# Editing an antibody against the ATP synthase epsilon chain

Target, the ATP synthase epsilon chain from the Terrabacteria group: MAKIHCRIITPQKLYREFDSDILTIETTEGQRGILPNHMPLVASLVIGKLSSVLDGEREEYAITGGLFYFRENKAEILVDAIESKEEIDLARAEQAKNRAEERIQHKREDIDLRRAEVALKKALNRIRVSKL

Starting antibody Fv, numbered sequentially along VH and along VL: VH: QVQLQQSGAELMKPGASVKISCKATGYIFTLGAIEWVKQRPGHGLEWIGEIDLIFDSIHYNEKFKGKATFTADKSSNTAYMQLSSLTSEDSAVYYCARLPSGSLYASGYWGQGTSVTVSS VL: DIKMTQSPSSMYASLGERVTITCKASQDIKNFLNWFQQKPGKSPKTLIYRADNLEDGVPSRFSGSGSGQDYSLTISSLEYEDMGIYYCLQNHGNLYTFGSGTKLEIK

Folding the sequences together gives this model.
């Protein structure tokens, strides 16, 4: 049956290349399921989850935003950072969460607050993915 | 300091619907999740489901799919649970709760509970 | 669905006694286990999160331990105020499960 050919690329490297029966992405316009032969799509990715299923095997990833491009059963996934469920260091994610929460409690300026809230969301995303 | 303030007790007729509110203060509501929990007299705690406001996801215990519906109003920092087609089995105290997240500053908190009584 | 088996369902213990309550999961829950205390007529109170982390304001006589499928809550020296019902909750994955509860009474 038709598969989606996926490439996940970070600024540093080609992170992974694989086939998928279905991709689930989280975009600025909501969650989307991508099946083979889906119409062409360009979407902005949020701090969120990426899921793929191949032959019943599910893979979960935490991402920090980026761009999703799909055409002719090829998905190009450009992300700022990514970790699979297995790559997440939960203790470090919890430490990052604690640091961000402390910054929020000691806020001094609106810019500092937004940076702390983004850092918190990134850490919480890693924690929730590690739990799957 | 974190508080979860729930709406008051409800006396309901069978077949009706009820909507319970849970107003959050003392933390950034959109960077948290709210759990809903049922407790019938003489029974333990039963997880109904979760609304995650960080990532805009909802998960229901299968037992409560079709019974419970979660919504939230981010502008008023309020989560809601609607219970439909009420029966005597729905008579219980219902809690909203925030689970501990592993932070020194992110303690778990429970609302005071909302008693729902479904008359015959 | 992850099943939680909590033991015992009830118990009597003396002041100063060491008390242990257990929860067993039907699969590995990777230390995503929480403990709560509920006193009559009150909302539950969080004691332990992530298996062994003591919540702020909880007395140090409470501790959590375990890994994998097997977890325990221990009260090192029972005090009168510790009477109530204790629950574990696994929050692994997207679907959470409470244990059935343990009623603790002082004889």
């Amino acid at each position: 049956m038709a598969k989606i050919h996926c490439r996940i690329i970070t600024p540093q490297k080609l992170y992974r290349e694989f086939d998928s029966d279905i991709l689930t992405i989280e975009t600025t316009e909501g969650q989307r399921g991508i099946l083979p032969n889906h119409m062409p799509l360009v979407a902005s990715l949020v701090i969120g989850k990426l899921s793929s299923v191949l032959d019943g095997e599910r893979e979960e990833y935490a991402i920090t935003g980026g761009l999703f491009y799909f055409r002719e059963n090829k998905a190009e996934i450009l992300v700022d950072a990514i970790e699979s469920k297995e790559e997440i260091d939960l203790a470090r994610a919890e430490q990052a969460k604690n640091r961000a929460e402390e910054r929020i409690q000691h806020k001094r300026e609106d810019i500092d607050l937004r940076r702390a809230e983004v850092a918190l969301k990134k850490a919480l995303n890693r924690i929730r993915v590690s739990k799957l | 300091q974190v508080q979860l303030q729930q709406s008051g007790a409800e006396l309901m007729k069978p077949g009706a619907s009820v909507k319970i509110s849970c107003k959050a203060t003392g933390y950034i509501f959109t960077l948290g999740a709210i759990e809903w929990v049922k407790q019938r007299p003489g029974h333990g705690l039963e997880w109904i489901g979760e609304i995650d406001l960080i990532f805009d996801s909802i998960h229901y215990n299968e037992k409560f799919k079709g019974k419970a519906t979660f919504t939230a109003d981010k502008s008023s920092n309020t989560a809601y649970m609607q219970l439909s087609s009420l029966t005597s089995e729905d008579s219980a105290v219902y809690y909203c709760a925030r689970l501990p997240s592993g932070s020194l500053y992110a303690s778990g908190y429970w609302g005071q509970g909302t008693s729902v009584t479904v008359s015959s | 669905d992850i099943k939680m088996t909590q033991s015992p369902s009830s118990m009597y213990a003396s002041l100063g006694e060491r008390v242990t309550i257990t929860c067993k999961a039907s699969q590995d829950i990777k230390n995503f286990l929480n403990w709560f205390q509920q006193k009559p007529g009150k909302s539950p109170k969080t004691l332990i999160y992530r298996a062994d982390n003591l919540e702020d304001g909880v007395p140090s006589r409470f501790s959590g331990s375990g890994s994998g499928q097997d977890y325990s809550l221990t009260i090192s020296s029972l005090e009168y105020e510790d009477m109530g019902i204790y629950y574990c909750l696994q929050n692994h994955g997207n679907l959470y499960t409470f244990g059935s509860g343990t009623k603790l009474e002082i004889k």

All structures and binding effects here are computed predictions that experiments would still have to confirm.

## Design 1: VH Y105L + VL N94S

With VH Y105L + VL N94S, the design is expected to bind about as well as the starting antibody, which remains the reference. In CDR-H3, VH Tyr105 only grazes target Glu101 and Gln105, whereas leucine rests against target Glu101 and Ile104. In CDR-L3, serine gives up the faint contact of VL Asn94 with target Leu132, and VL Gly93 loses its backbone hydrogen bond to target Lys131. Gains and losses may cancel.

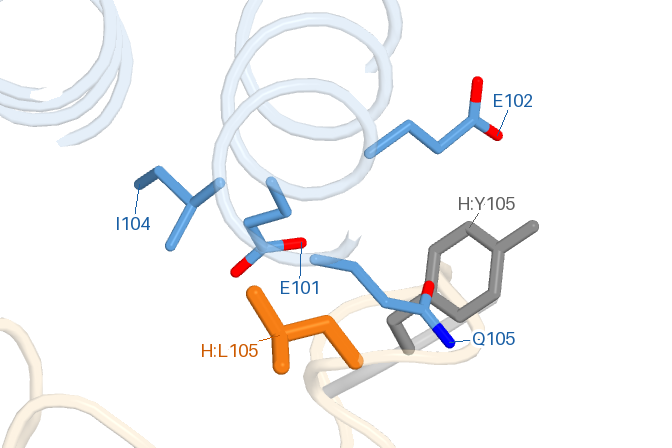
VH Y105L, with the old side chain in gray, the new one in orange and target Glu101, Glu102, Ile104 and Gln105 in blue. Dashes in these pictures mark polar contacts in a single prediction; the text follows the consensus of the predictions, so the two can differ.

## Design 2: VL F32W

VL F32W is expected to make a much stronger binder and becomes the reference. Phe32, in CDR-L1, lies against target Leu90 and Lys131; tryptophan keeps those contacts and also reaches Ile127. Its larger ring probably covers more of this patch, where even lysine offers a nonpolar stem.

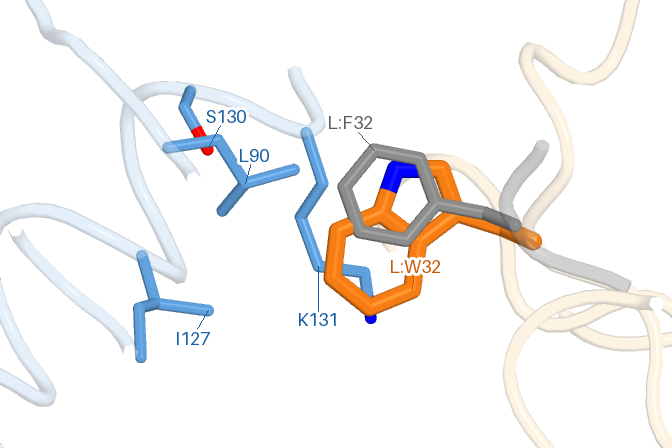
VL F32W beside target Leu90, Ile127, Ser130 and Lys131.

## Design 3: VH I54V + Y105L

A stronger binder is expected from VH I54V + Y105L, and both edits carry forward. In CDR-H2, valine still touches target Lys121 and Leu124 but lacks the backbone hydrogen bond that Ile54 makes to Lys121. VH Leu105 contacts target Glu101, as the tyrosine does in the reference.

Elsewhere, VH Leu31 loses target Glu117, VL Trp32 loses target Ile127, and VL Lys30 approaches the like-charged target Lys85. These contacts do not explain the gain, and neither edit can be credited alone.

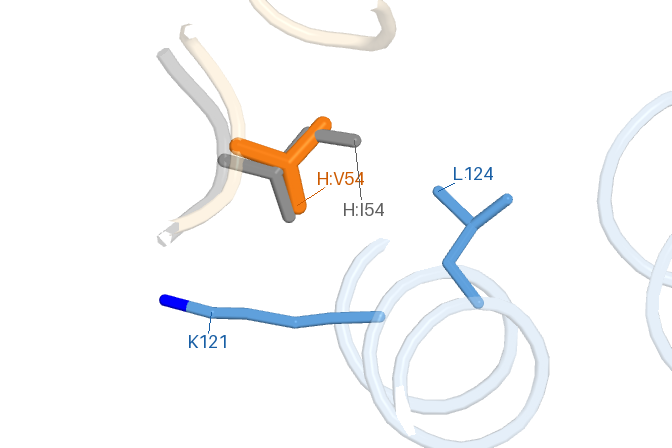
VH I54V beside target Lys121 and Leu124.

## Design 4: VH F55E + S101Y + G102Y + VL H92Q

Combining VH F55E + S101Y + G102Y + VL H92Q is expected to give a much weaker binder, so design 3 stays the reference. No reliable binding geometry emerges, leaving only the old contacts to read. VH Phe55 lies across target Lys121, Leu124, Asn125 and Arg128. VH Ser101 hydrogen-bonds to target Lys97, VH Gly102 brushes target Lys97 and Asn98, and VL His92 bonds to the backbone of target Lys131. Losing the phenyl ring or crowding CDR-H3 with tyrosines could each be responsible.

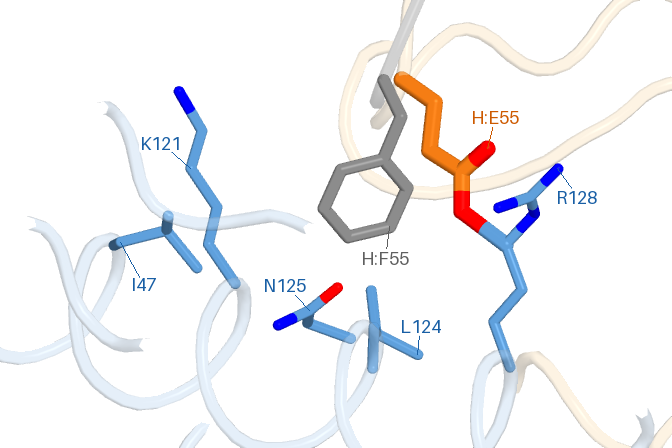
VH F55E with target Ile47, Lys121, Leu124, Asn125 and Arg128.

## Design 5: VH V54D + S103Y

The pair VH V54D + S103Y is expected to be a much weaker binder and is dropped. Its placement on the target is uncertain. Aspartate puts a charge where VH Val54 meets target Leu124 and Lys121, while tyrosine adds bulk where VH Ser103 hydrogen-bonds to target Glu101. Either could be a poor fit.

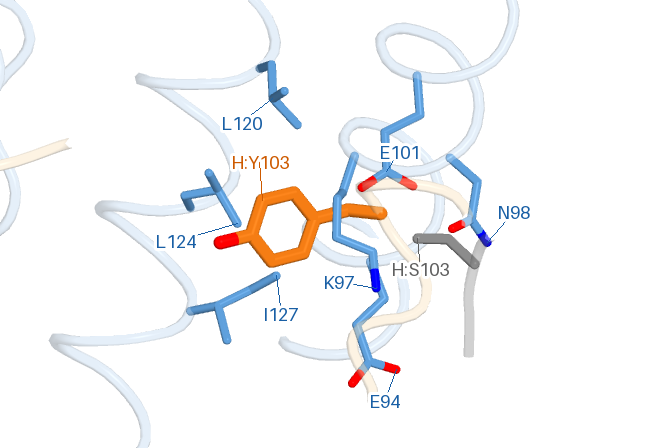
VH S103Y, overlaid on the reference pose, with target Glu94, Lys97, Asn98, Glu101 and Leu124 among the residues drawn.

## Design 6: VH I28P + P100E + S101L + L104V

Together, VH I28P + P100E + S101L + L104V are expected to make a stronger binder, which becomes the reference. VH Pro100 has no lasting target contact, but glutamate forms a salt bridge with target Lys97. VH Leu101 merely skims that lysine, giving up the serine's hydrogen bonds. Unlike the disengaged leucine it replaces, VH Val104 touches target Glu102 and bonds through its backbone to target Glu101.

In CDR-H1, Pro28 grazes target Ile104 just as Ile28 does. VH Leu31 regains target Glu117, and VH Leu105 adds target Gln105. CDR-H3 seems better seated along the helix, though the edits' separate shares are unresolved here.

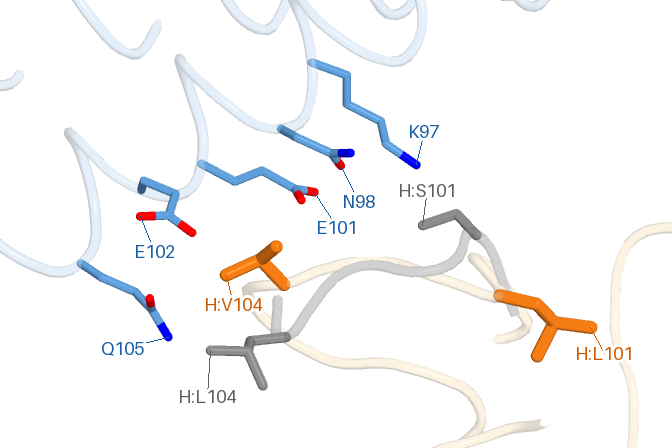
VH L104V and S101L beside target Lys97, Asn98, Glu101, Glu102 and Gln105.

## Design 7: VH F55G

VH F55G is expected to be a much weaker binder than the reference and is not kept. The ring's contacts with target Lys121, Leu124, Asn125 and Arg128 vanish, and the antibody shifts, with Gly55 making a backbone hydrogen bond to target Gln31. VH Asp52 gains a salt bridge to target Arg128 and VH Leu31 reaches target Lys121, but VH Val54 loses target Leu124 and the VH Glu100 salt bridge breaks. The ring appears to anchor the whole arrangement.

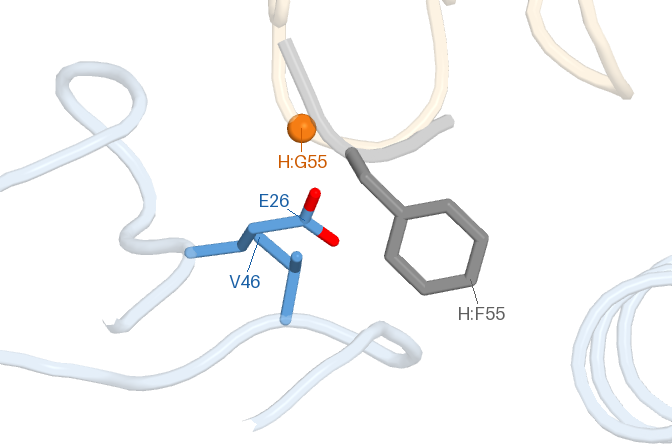
VH F55G, with the old binder overlaid on the new pose, near target Glu26 and Val46.

## Design 8: VH E100G

A weaker binder is expected from VH E100G, so glutamate stays. Glycine cannot pair with target Lys97. VH Val104 also loses its hydrogen bond to target Glu101, and VH Leu105 leaves target Ile104. New contacts, from VH Tyr27 to target Glu101, VH Pro28 to target Ile104 and VL Arg50 to target Leu90, apparently do not compensate. This isolated edit supports a role for Glu100, though glycine may also loosen the loop.

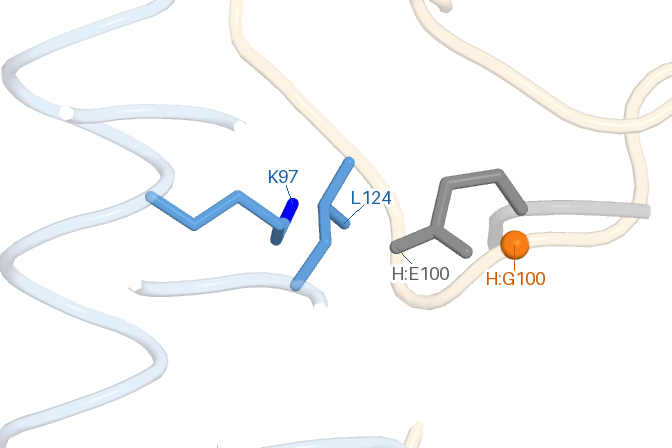
VH E100G with target Lys97 and Leu124.

## Design 9: VH L105I

With VH L105I, the antibody is expected to be a weaker binder, and the reference stands. Isoleucine keeps leucine's contacts with target Glu101 and Gln105 but misses target Ile104, and the salt bridge from VH Glu100 to target Lys97 disappears. The side chains are isomers, so shape is the likely cause: branching nearer the backbone may alter how the loop sits.

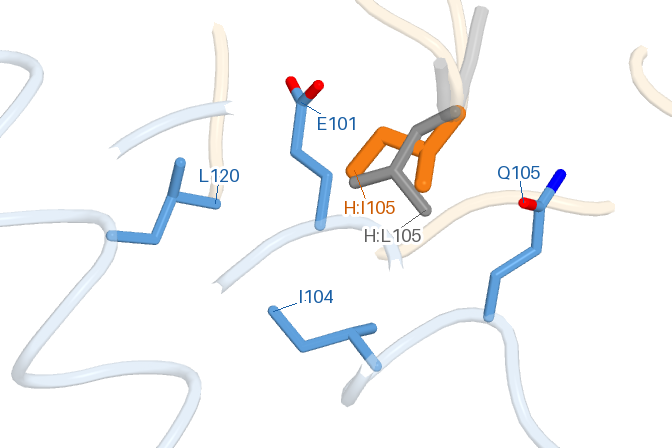
VH L105I beside target Glu101, Ile104, Gln105 and Leu120.

## Design 10: VH L105E

VH L105E is expected to yield a much weaker binder and is set aside. Glutamate hydrogen-bonds to target Gln105 but gives up leucine's snug contact with target Glu101, Ile104 and Gln105. The VH Glu100 salt bridge is again lost. A negative charge probably suits neither the nonpolar target Ile104 nor the acidic target Glu101.

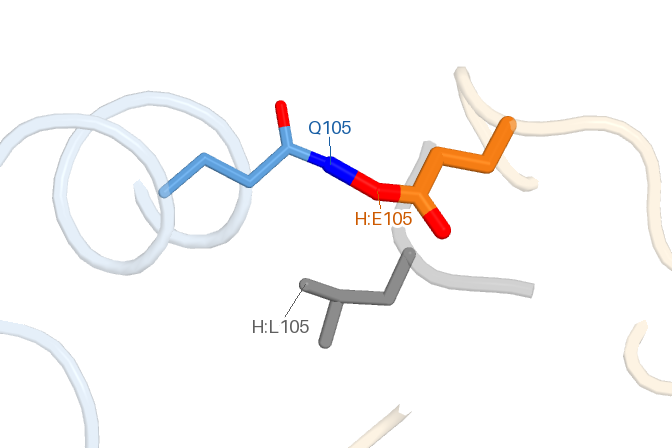
VH L105E, with the old binder overlaid on the new pose, beside target Gln105.

## Design 11: VH F55Y + VL R50I

For VH F55Y + VL R50I, the expectation is a much weaker binder, and neither edit is retained. The complex cannot be modelled with confidence. Tyrosine adds a hydroxyl to the ring that covers target Leu124 and its neighbours, while isoleucine removes the charge that lets VL Arg50, in CDR-L2, pair with target Glu94. Which change costs more is unknown.

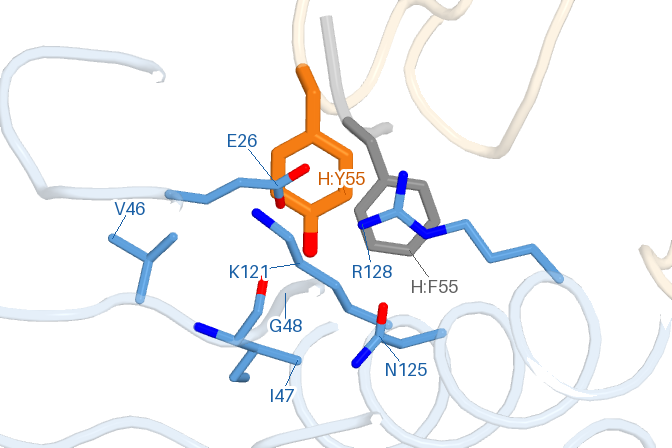
VH F55Y, overlaid on the reference pose, with target Ile47, Lys121, Asn125 and Arg128 among the residues drawn.

## Design 12: VH V54I + E100P + V104L + VL W32F

Restoring starting residues through VH V54I + E100P + V104L + VL W32F is expected to give a much weaker binder, leaving the reference unchanged. VH Ile54 regains its backbone bond to target Lys121 but loses target Leu124, and VH Pro100 forfeits the salt bridge to target Lys97. VH Leu104 and VL Phe32 keep their predecessors' partners, and VL Arg50 adds target Leu90. The decline fits designs 2 and 8, although it cannot be assigned to one edit.

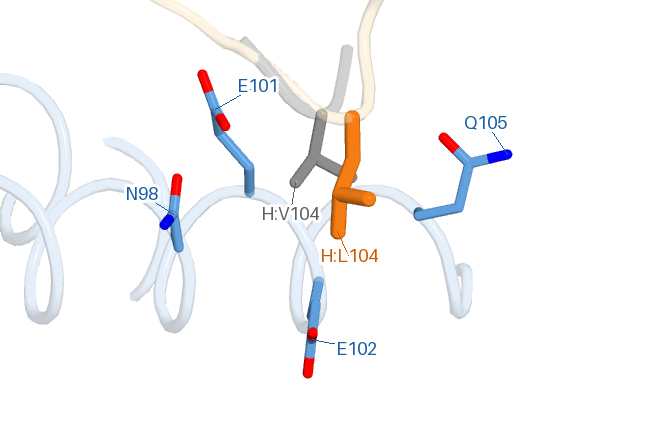
VH V104L beside target Asn98, Glu101, Glu102 and Gln105.

## Design 13: VL W32L

On its own, VL W32L is expected to produce a much weaker binder, so tryptophan is kept. Leucine still meets target Leu90 but no longer reaches Lys131. Since phenylalanine also trails tryptophan, this site seems to reward a broad aromatic surface beyond simple hydrophobicity.

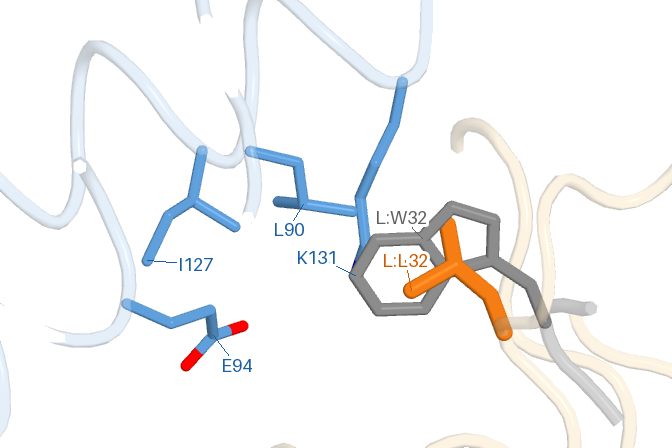
VL W32L with target Leu90, Glu94, Ile127 and Lys131.

## Design 14: VH L31I + L105Y + VL H92D + Y96E

The set VH L31I + L105Y + VL H92D + Y96E is expected to be a much weaker binder and is not adopted. VH Ile31 holds target Leu120 but loses Glu117, and VH Tyr105 keeps target Glu101 and Gln105 but loses Ile104. VL Asp92, like the histidine, only brushes target Lys131, while VL Glu96 loses the tyrosine's hydrogen bond to it. Placing acids near a lysine does not guarantee a salt bridge, though any of these edits may contribute to the loss.

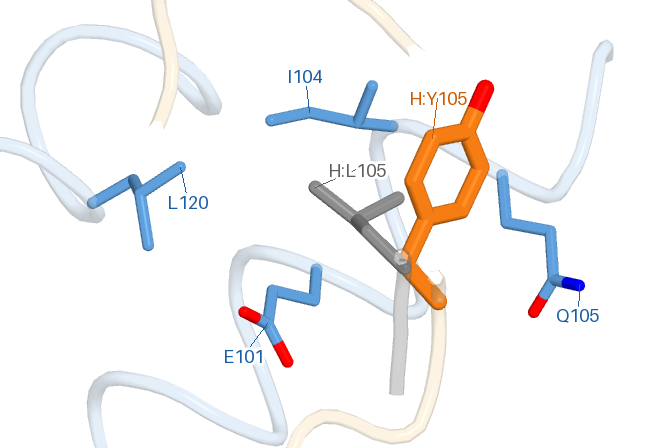
VH L105Y beside target Glu101, Ile104, Gln105 and Leu120.

## What this target wants from a binder

The best design overall is design 6, expected to be a much stronger binder than the starting antibody, with a confidently modelled interface. It carries VH I28P + I54V + P100E + S101L + L104V + Y105L + VL F32W.

Final sequence: VH: QVQLQQSGAELMKPGASVKISCKATGYPFTLGAIEWVKQRPGHGLEWIGEIDLVFDSIHYNEKFKGKATFTADKSSNTAYMQLSSLTSEDSAVYYCARLELGSVLASGYWGQGTSVTVSS VL: DIKMTQSPSSMYASLGERVTITCKASQDIKNWLNWFQQKPGKSPKTLIYRADNLEDGVPSRFSGSGSGQDYSLTISSLEYEDMGIYYCLQNHGNLYTFGSGTKLEIK

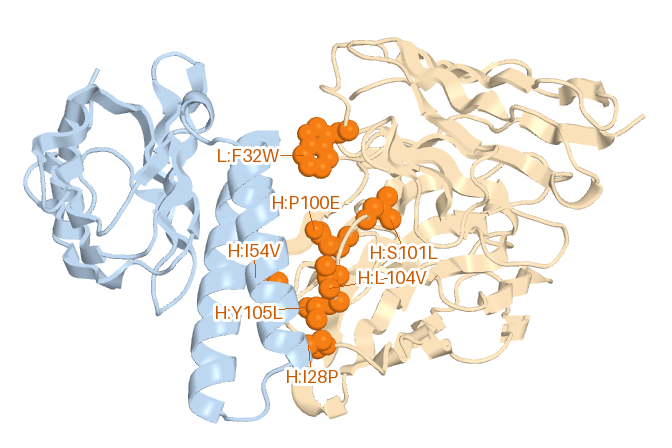
The final complex, with the target in pale blue, the binder in pale orange and the changed side chains as orange spheres.

The predictions favor aromatic anchors on the target's helical surface: VL Trp32 against target Leu90 and Lys131, and VH Phe55 across target Lys121, Leu124, Asn125 and Arg128. In CDR-H3 they favor an acidic VH Glu100 facing target Lys97 and a leucine at VH 105 reaching target Ile104.

Other contacts belong to the favored model but are never tested alone. Aliphatic VH Leu31 meets target Glu117 and Leu120, and VH Val54 meets target Lys121 and Leu124. VH Ser103 and the VH Val104 backbone hydrogen-bond to target Glu101. VL Arg50 pairs with target Glu94, while VL Tyr96 and the VL Asn91 backbone hold target Lys131.

The predictions argue against shrinking either aromatic anchor, removing the acid at VH 100, or putting isoleucine or glutamate at VH 105. More tentatively, they discourage replacing nonpolar contact residues with acids, even beside the target's lysines and arginines.